Interviewer: What is the target, and what are the starting sequences?

Designer: It is the N-terminal domain of a DjlA-type co-chaperone from Bacteroidota, and the binder is an antibody Fv with a heavy and a light chain. Residues are numbered sequentially along each chain, not by an antibody scheme.

Target: MKLNKPIAGYHLLMILSAVDNQFSFKEDKVIAEFISQQFPIEINLDNEISFLAALPKSEYMEHFQKAMADFYSDSTEAERMNLIDFAVKLAKATQPITKEENIFIDELFNEWTETAI

Starting antibody: VH: QVQLVQSGAEVKKPGSSVKVSCKASGGIFIDRSTSWVRQAPGQGLEWMGGINYTRGTINYAQKFQGRVTITADESTSTAYMELSSLRSEDTAVYYCARLGSDLGLGGILKYVWGQGTLVTVSS VL: AIRMTQSPSSVSASVGDRVTITCRASQGVYYGLAWYQQKPGRAPKLLISTAFILQSGVPSRFSGGGSGRGFTLTISSLQLEDFATYYCQQKFRPPLTFGQGTKVEIK

A model of the two together, with the target as the first chain:
């Protein structure tokens, strides 16, 4: 099932937050900021939270890549770089930045730039 | 653990061509891209061109446009760079660098460089 | 092509010193910047990708910062094995140009 752009973005940031097994108020604030940017009215994300909570960590990269493709198909370069800014802000909220976060951010940038080289 | 092994050093005359190979071995590696980079004696690193396998694109630095051809053989996991109309200024160490996913590590991206190939162009 | 300018071109330092190398892009590259270390006769070694991501096996005394057009590599406490030449490379848009290099020498 294809996710729309802002929901795909939410999945990307939530997976990035979850890979280090830590949830922090700073991370919650970053994700909330992204959601408020995408939706002018408060929305219910309980289904998305329930889905992601049930997702096994062994499936995180596969689902992350699918959400990246869904986001890419409906976004401009500027919108993709904006999401990367949120991802970086999220990673820096967890000090130090974990090896797992590095892997997912590296994937994000390399897949969304022309050269990945 | 994936390794890149390049073909051996070559001595070439001006006006000839050289083809350098870069073979990946030692693991299950899904290529995302290959770059070729050279370094003349005492000089810095110079990007020559590359293939993005995900996007299906090939790019060359303008300096080498028309003289360089970058190819790959997926069946042997080998990338190639051919430089034609060689001049003494082309004397350099030529490196391949590859980005790919290591399936044995859950698809983690790995950046791998070859050992370099010295190409000497002299009369 | 995006031009990458490193400064300084060389630095003379002692073990334990804090060393900072700067790289500037002629156009914005977002986070698309890598840092490499190279010792004589060897292939470059990737230290940092995506401006700040420390590669596996690279000591934590190395750190990267910046985005857009201005970037830094910092070695917080220089060790004997860190004397080398360092290069930045933008990886956002071809041609994937390198800076001129910065040689870190023992004082």
């Amino acid at each position: 099932m294809k996710l729309n752009k802002p929901i795909a973005g939410y999945h990307l940031l939530m997976i990035l937050s979850a890979v280090d097994n830590q949830f922090s108020f700073k991370e919650d604030k970053v994700i909330a900021e992204f959601i408020s940017q995408q939706f002018p009215i408060e929305i219910n994300l309980d289904n998305e939270i329930s889905f992601l909570a049930a997702l096994p960590k062994s499936e995180y990269m596969e689902h992350f890549q699918k959400a990246m493709a869904d986001f890419y198909s409906d976004s401009t370069e500027a919108e993709r770089m904006n999401l990367i800014d949120f991802a970086v802000k999220l990673a820096k909220a967890t000090q130090p930045i974990t090896k797992e976060e590095n892997i997912f951010i590296d994937e994000l940038f390399n897949e969304w730039t022309e050269t990945a080289i | 653990q994936v390794q890149l092994v390049q073909s051996g050093a070559e001595v070439k005359k001006p006006g000839s061509s050289v083809k350098v190979s870069c073979k990946a071995s030692g693991g299950i590696f899904i290529d995302r891209s290959t770059s070729w980079v050279r370094q003349a004696p005492g000089q810095g690193l110079e990007w020559m061109g590359g293939i993005n396998y995900t996007r299906g694109t090939i790019n060359y630095a303008q300096k080498f446009q028309g003289r360089v051809t970058i190819t790959a053989d997926e069946s042997t996991s080998t990338a190639y760079m051919e430089l034609s109309s060689l001049r003494s200024e082309d004397t350099a160490v030529y490196y391949c660098a590859r980005l790919g996913s290591d399936l044995g590590l859950g698809g983690i991206l790995k950046y791998v460089w070859g050992q370099g190939t010295l190409v000497t162009v002299s009369s | 092509a995006i031009r990458m300018t490193q400064s300084p071109s060389s630095v003379s330092a002692s073990v334990g010193d804090r060393v900072t190398i700067t790289c500037r892009a002629s156009q914005g590259v977002y986070y698309g910047l890598a840092w490499y270390q190279q010792k004589p006769g060897r292939a470059p070694k990737l230290l940092i990708s995506t401006a700040f991501i420390l590669q596996s096996g690279v000591p934590s005394r190395f750190s990267g910062g910046g985005s857009g057009r201005g970037f830094t590599l910092t070695i917080s406490s220089l060790q004997l094995e860190d004397f080398a030449t360092y290069y930045c490379q933008q990886k956002f848009r071809p041609p994937l140009t390198f800076g001129q290099g910065t040689k870190v020498e023992i004082k």

Interviewer: Where does the antibody sit?

Designer: On a mostly helical face plus the C-terminal tail. The surface mixes apolar residues such as M81, I84, V88, F109 and I117 with many acidic ones, including E77, D85, D106, E107, E111 and E114. Everything here is computed: the complexes are predicted structures, and each mutant is judged by how its modelled interface scores, not by a binding measurement.

Interviewer: Begin with light T to V at position 50, in CDR-L2. The threonine hydrogen-bonds to the target's D106 and packs against F109. Is the mutant a stronger binder than the starting design, or a weaker one?

Designer: A stronger binder, by prediction, so V50 is carried forward. The valine keeps contact with D106 and F109 but gives up the hydrogen bond. Probably an apolar side chain of similar size suits the aromatic F109 better.

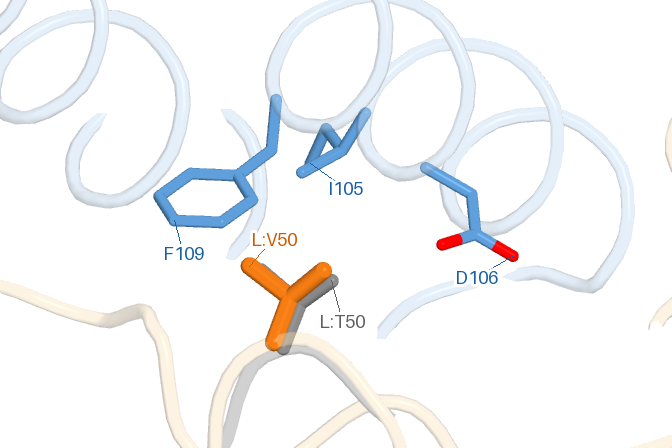
Light T50V beside target residues I105, D106 and F109, with the old side chain in gray, the new one in orange and the target in blue. Dashes in these pictures mark polar contacts in a single prediction; the text goes by what most predictions agree on, which may be fewer bonds.

Interviewer: Next, light Y to K at position 30, in CDR-L1. The tyrosine rests on the target's M81. Verdict?

Designer: Detrimental, and predicted to be far worse, so the current lead keeps Y30. The model cannot place the lysine with any confidence. Acidic D85 is nearby, yet a positive charge evidently isn't enough; my inference is that losing the aromatic contact with M81 costs more.

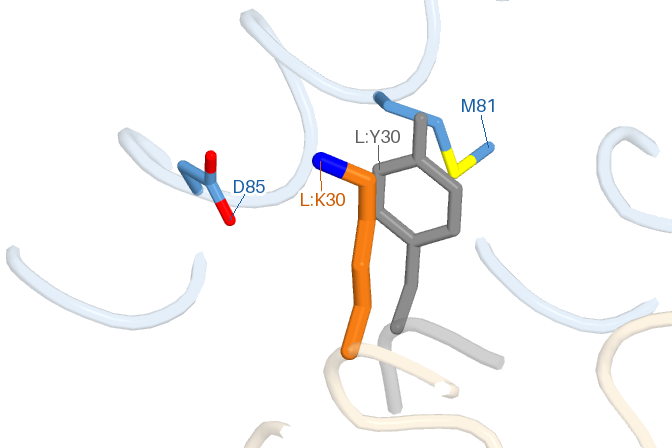
Light Y30K near target residues M81 and D85.

Interviewer: Now two mutations together: heavy I to E at position 108, in CDR-H3, and light Y to Q at position 30. I108 has no steady contact, and Y30 still packs against M81. Does the pair make the antibody stick better?

Designer: Yes, predicted binding improves, and both mutations join the current lead. Light Q30 now hydrogen-bonds through its side chain to the backbone of M81 and to D85, while touching M81 and I84. Heavy E108 lies against the target's I103. Glutamine's polar end plausibly suits this mixed patch, but the pair can't tell us which mutation earns the gain.

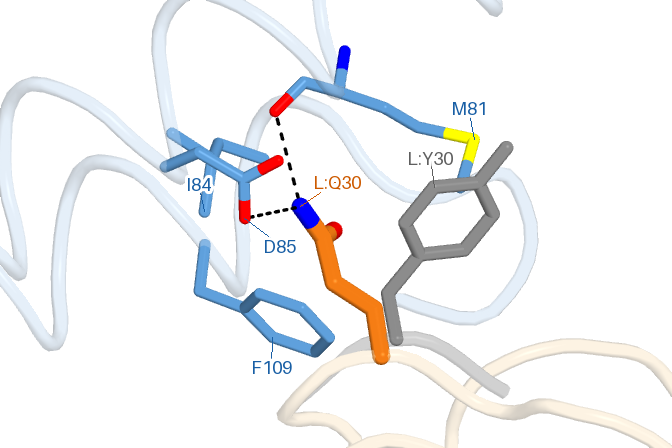
Light Y30Q near target residues M81, I84, D85 and F109.

Interviewer: Then light Q to G at position 30, on its own. That removes the side chain making those contacts with M81, I84 and D85. Stronger or weaker than the current lead?

Designer: Weaker, by a large predicted margin, so Q30 stays. The glycine only grazes M81, and neighboring light Y31 loses its contact with I84. With a single mutation the reading is cleaner: glycine has no side chain to bond or pack with, which likely explains the drop.

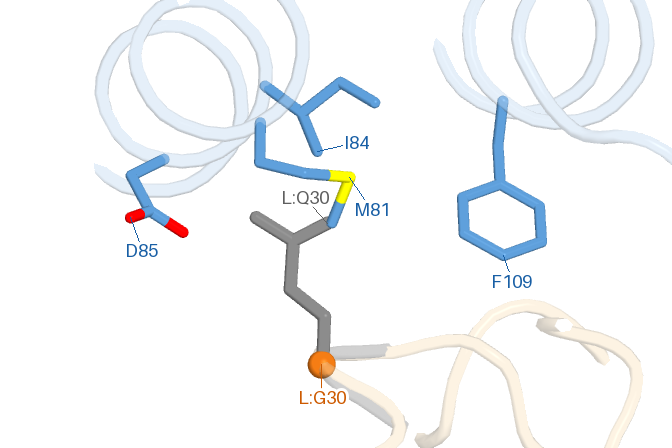
Light Q30G near target residues M81, I84, D85 and F109.

Interviewer: Light F to L at position 52, in CDR-L2. The phenylalanine packs against the target's V88, K92 and I97. Verdict?

Designer: Detrimental, again with a large predicted loss, and F52 is kept. The leucine has only faint contact with V88 and K92 and none listed with I97. Heavy T54 gains a hydrogen bond to E111, but that doesn't rescue the mutant. Leucine is apolar too, so the likely shortfall is the size and flat ring of phenylalanine.

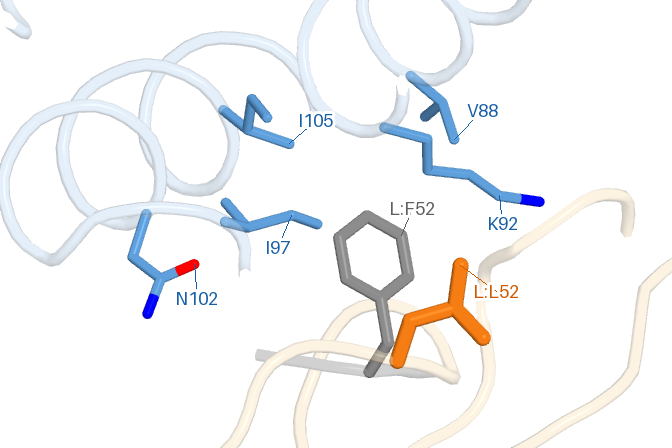
Light F52L near target residues V88, K92, I97, N102 and I105.

Interviewer: Light S to A at position 56, also in CDR-L2, where the serine has only marginal contact with the target's K99. Does it help?

Designer: No, predicted binding stays roughly where it was, and the current lead is unchanged. The alanine has no steady contact. There was little to lose here, which fits the flat result.

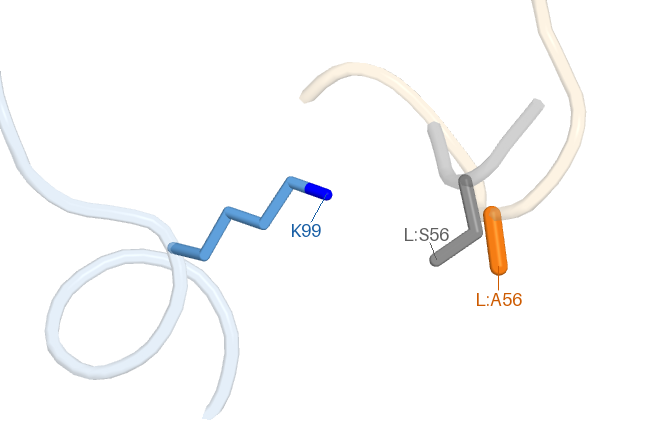
Light S56A near target residue K99.

Interviewer: Another pair: heavy S to M at position 33, in CDR-H1, and light L to G at position 96, in CDR-L3. The serine's side chain hydrogen-bonds to the backbone of A116 and I117 and packs on I117; the leucine packs on T115 and I117. Stronger or weaker?

Designer: Stronger, by prediction, and both mutations are carried forward. Heavy M33 covers T115 and A116, while light G96 retains only a slight touch on T115. Elsewhere, the heavy W47 side chain hydrogen-bonds to the backbone of I117, heavy L105 reaches E62, and the backbone of heavy G106 bonds to Q65. Perhaps the longer apolar methionine suits the tail, but the two mutations aren't separated.

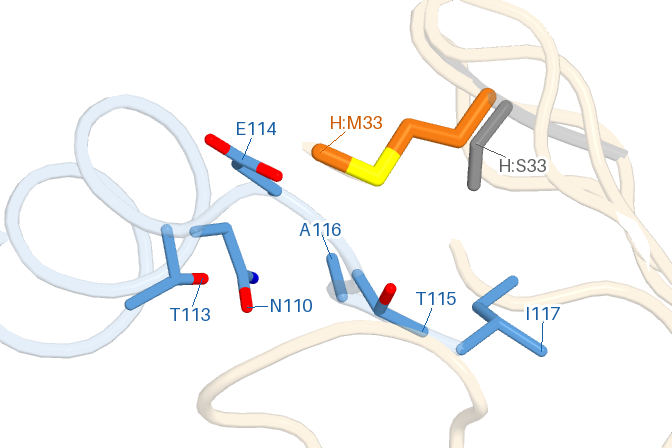
Heavy S33M near target residues N110, T113, E114, T115, A116 and I117.

Interviewer: Heavy M to R at position 33 comes with heavy T to R at position 54, in CDR-H2. M33 packs on T115 and A116, and T54 only brushes E111. Verdict?

Designer: Neutral, as predicted, so M33 and T54 stay. R33's side chain hydrogen-bonds to the backbone of N110, T113 and T115, and R54 forms a salt bridge with E111. But heavy N52 loses its bond to the E114 backbone, and the L105 and G106 contacts disappear. The gains and losses may simply offset each other.

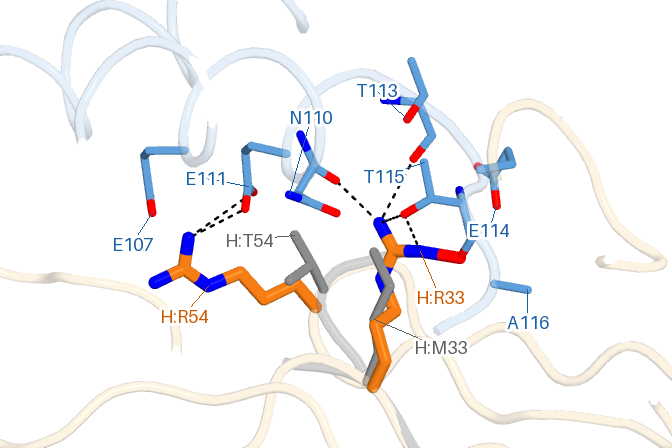
Heavy M33R and T54R near target residues E107, N110, E111, T113, E114, T115 and A116.

Interviewer: Heavy E to G at position 108, together with light Q to Y at position 30. E108 packs on I103, and Q30 bonds to D85 and the M81 backbone while packing on M81 and I84. Does this make the antibody stick better?

Designer: No, predicted binding gets worse, and the current lead stands. Light Y30 keeps M81 but loses the hydrogen bonds, and heavy G108 hardly meets I103. Heavy R55 also shifts from Y72 toward E114. Both sites give up side-chain contacts, a plausible cause, though their shares are unknown.

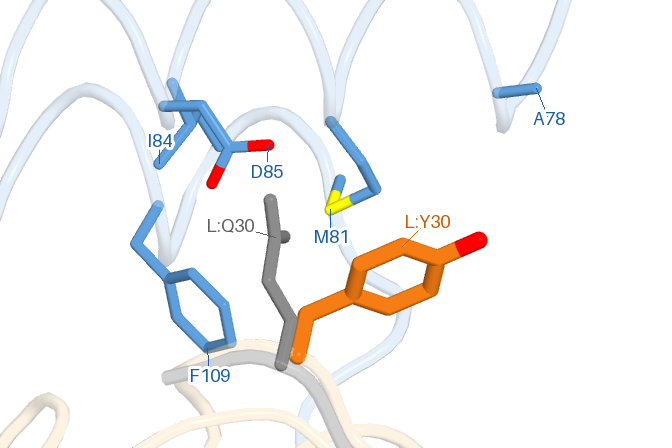
Light Q30Y near target residues A78, M81, I84, D85 and F109.

Interviewer: Heavy R to E at position 55, in CDR-H2, with heavy G to S at position 104, in CDR-H3. R55 packs on Y72, and its side chain bonds to the backbone of E111; G104 has slight contact with Q65. Stronger or weaker?

Designer: Weaker, with a large predicted loss, so neither is kept. Heavy E55 has just a faint contact with E114, and S104 has no steady one. A negative charge near E111 and E114 probably meets repulsion, although the serine's part isn't isolated.

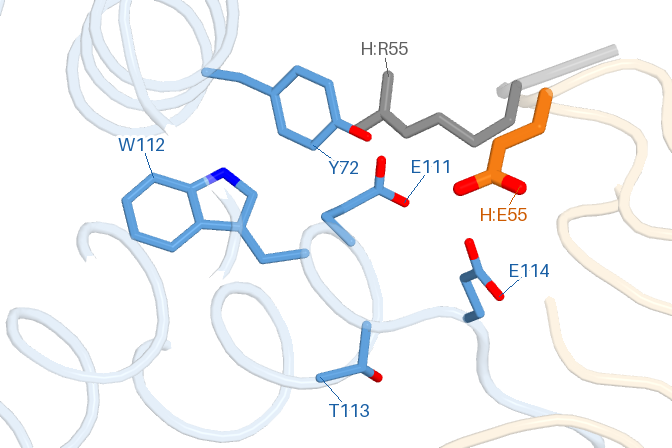
Heavy R55E near target residues Y72, E111, W112, T113 and E114.

Interviewer: Heavy T to I at position 54 and light S to D at position 56. T54 just grazes E111, and S56 has no steady contact in the current lead. Verdict?

Designer: Neutral, by prediction, and the current lead is unchanged. Heavy I54 packs on E111, and light D56 forms a salt bridge with K99. Neither new contact brings a visible benefit, and the contacts don't say why.

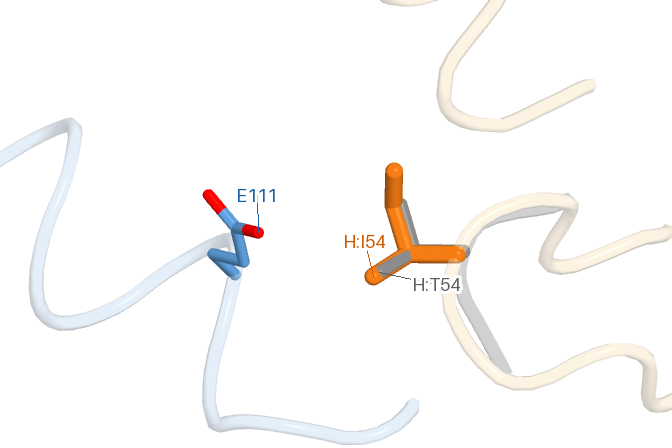
Heavy T54I near target residue E111.

Interviewer: Heavy S to P at position 35, in CDR-H1, with light R to E at position 93, in CDR-L3. The serine's side chain bonds to the backbone of I117 and packs on that residue; R93 has a salt bridge with E77. Does the pair help?

Designer: No, it is predicted to be far worse, and both original residues stay. Heavy P35 still packs on A116 and I117 but loses the hydrogen bond. Light E93 loses the salt bridge, and only its backbone bonds, to T115. Reversing the charge opposite E77 is a likely problem, but the proline could matter as much.

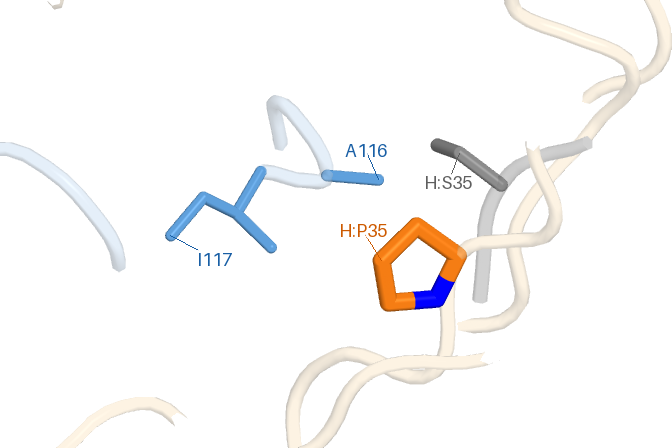
Heavy S35P near target residues A116 and I117.

Interviewer: Heavy R to M at position 98 and heavy Y to F at position 111, both in CDR-H3. R98 has marginal contact with I117. Y111 hydrogen-bonds to D106 and N110 and packs on D106 and I117. Stronger or weaker?

Designer: Weaker, by prediction, so both originals remain. F111 still packs on I117, but its bonds to D106 and N110 are gone; M98 touches I117 as little as before. The missing tyrosine hydroxyl is the likelier cause, though the pair doesn't prove it.

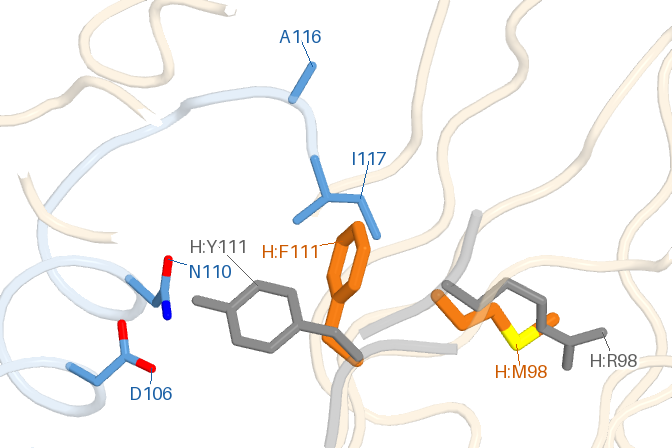
Heavy Y111F and R98M near target residues D106, N110, A116 and I117.

Interviewer: Heavy S to H at position 35 and light Y to S at position 31, in CDR-L1. S35 bonds to the I117 backbone and packs there; Y31 packs on I84 and V88 and bonds to D85. Verdict?

Designer: Detrimental, with a large predicted loss, and the current lead holds. Neither new side chain has a trustworthy placement. Serine is too small to replace tyrosine's aromatic contact, and histidine is bulkier than the serine it replaces; either could be responsible.

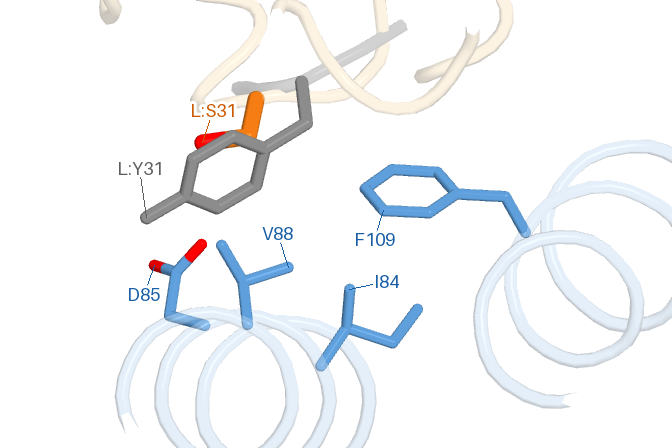
Light Y31S near target residues I84, D85, V88 and F109.

Interviewer: Light L to K at position 54, in CDR-L2, where the leucine has only a glancing contact with N102. Does it improve matters?

Designer: No, predicted binding is about the same, so L54 stays. The lysine has the same glancing contact, and a residue this peripheral probably has little influence.

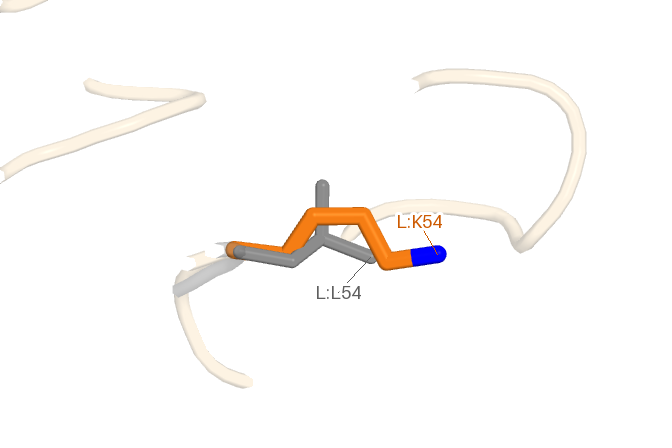
Light L54K, with no target residue close enough to be drawn.

Interviewer: So which design comes out on top?

Designer: The one carrying light V50, Q30 and G96 with heavy E108 and M33. It is predicted to be far better than the start, with a confidently modelled interface, but whether it really binds is unknown.

Best design: VH: QVQLVQSGAEVKKPGSSVKVSCKASGGIFIDRMTSWVRQAPGQGLEWMGGINYTRGTINYAQKFQGRVTITADESTSTAYMELSSLRSEDTAVYYCARLGSDLGLGGELKYVWGQGTLVTVSS VL: AIRMTQSPSSVSASVGDRVTITCRASQGVQYGLAWYQQKPGRAPKLLISVAFILQSGVPSRFSGGGSGRGFTLTISSLQLEDFATYYCQQKFRPPGTFGQGTKVEIK

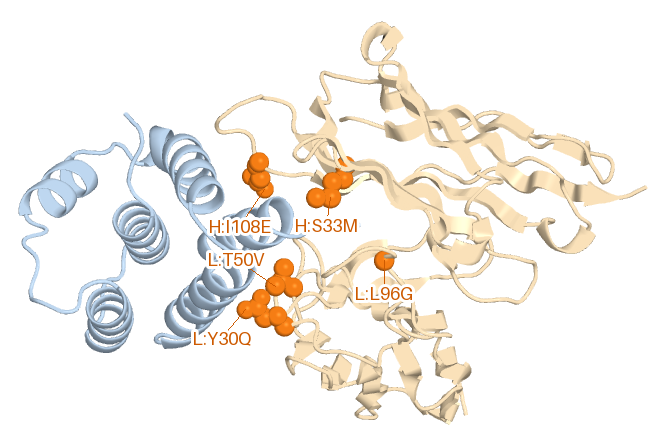
The whole complex, with the target in pale blue, the antibody in pale orange and the side chains that differ from the start as orange spheres.

Interviewer: What does this target want from a binder?

Designer: The predictions favor aromatic and apolar side chains on the light chain: F52 against V88, K92 and I97, where leucine falls short, and V50 against F109. At light 30 they favor glutamine, which can both bond and pack near M81 and D85; glycine fails there alone, lysine fails in place of the original tyrosine, and a return to tyrosine loses only alongside another mutation. Light Y31 and heavy Y111 seem worth keeping for their mix of ring and hydroxyl, and heavy S35 for its small polar hold on the tail, though all three were tested only in pairs.

Around the acidic residues, keep the positive charges: heavy R55 near E111 and light R93 opposite E77. Turning either negative accompanies a large predicted loss, again in pairs. Heavy R32, with its salt bridges to E107 and E111, looks important but is untested. Heavy 33 accepts methionine, and arginine seems tolerated alongside T54R. Light 54 and 56 and heavy 54 look permissive, so new contacts there promise little. Avoid shrinking the side chains that fill the center, and don't count on one added salt bridge to improve binding.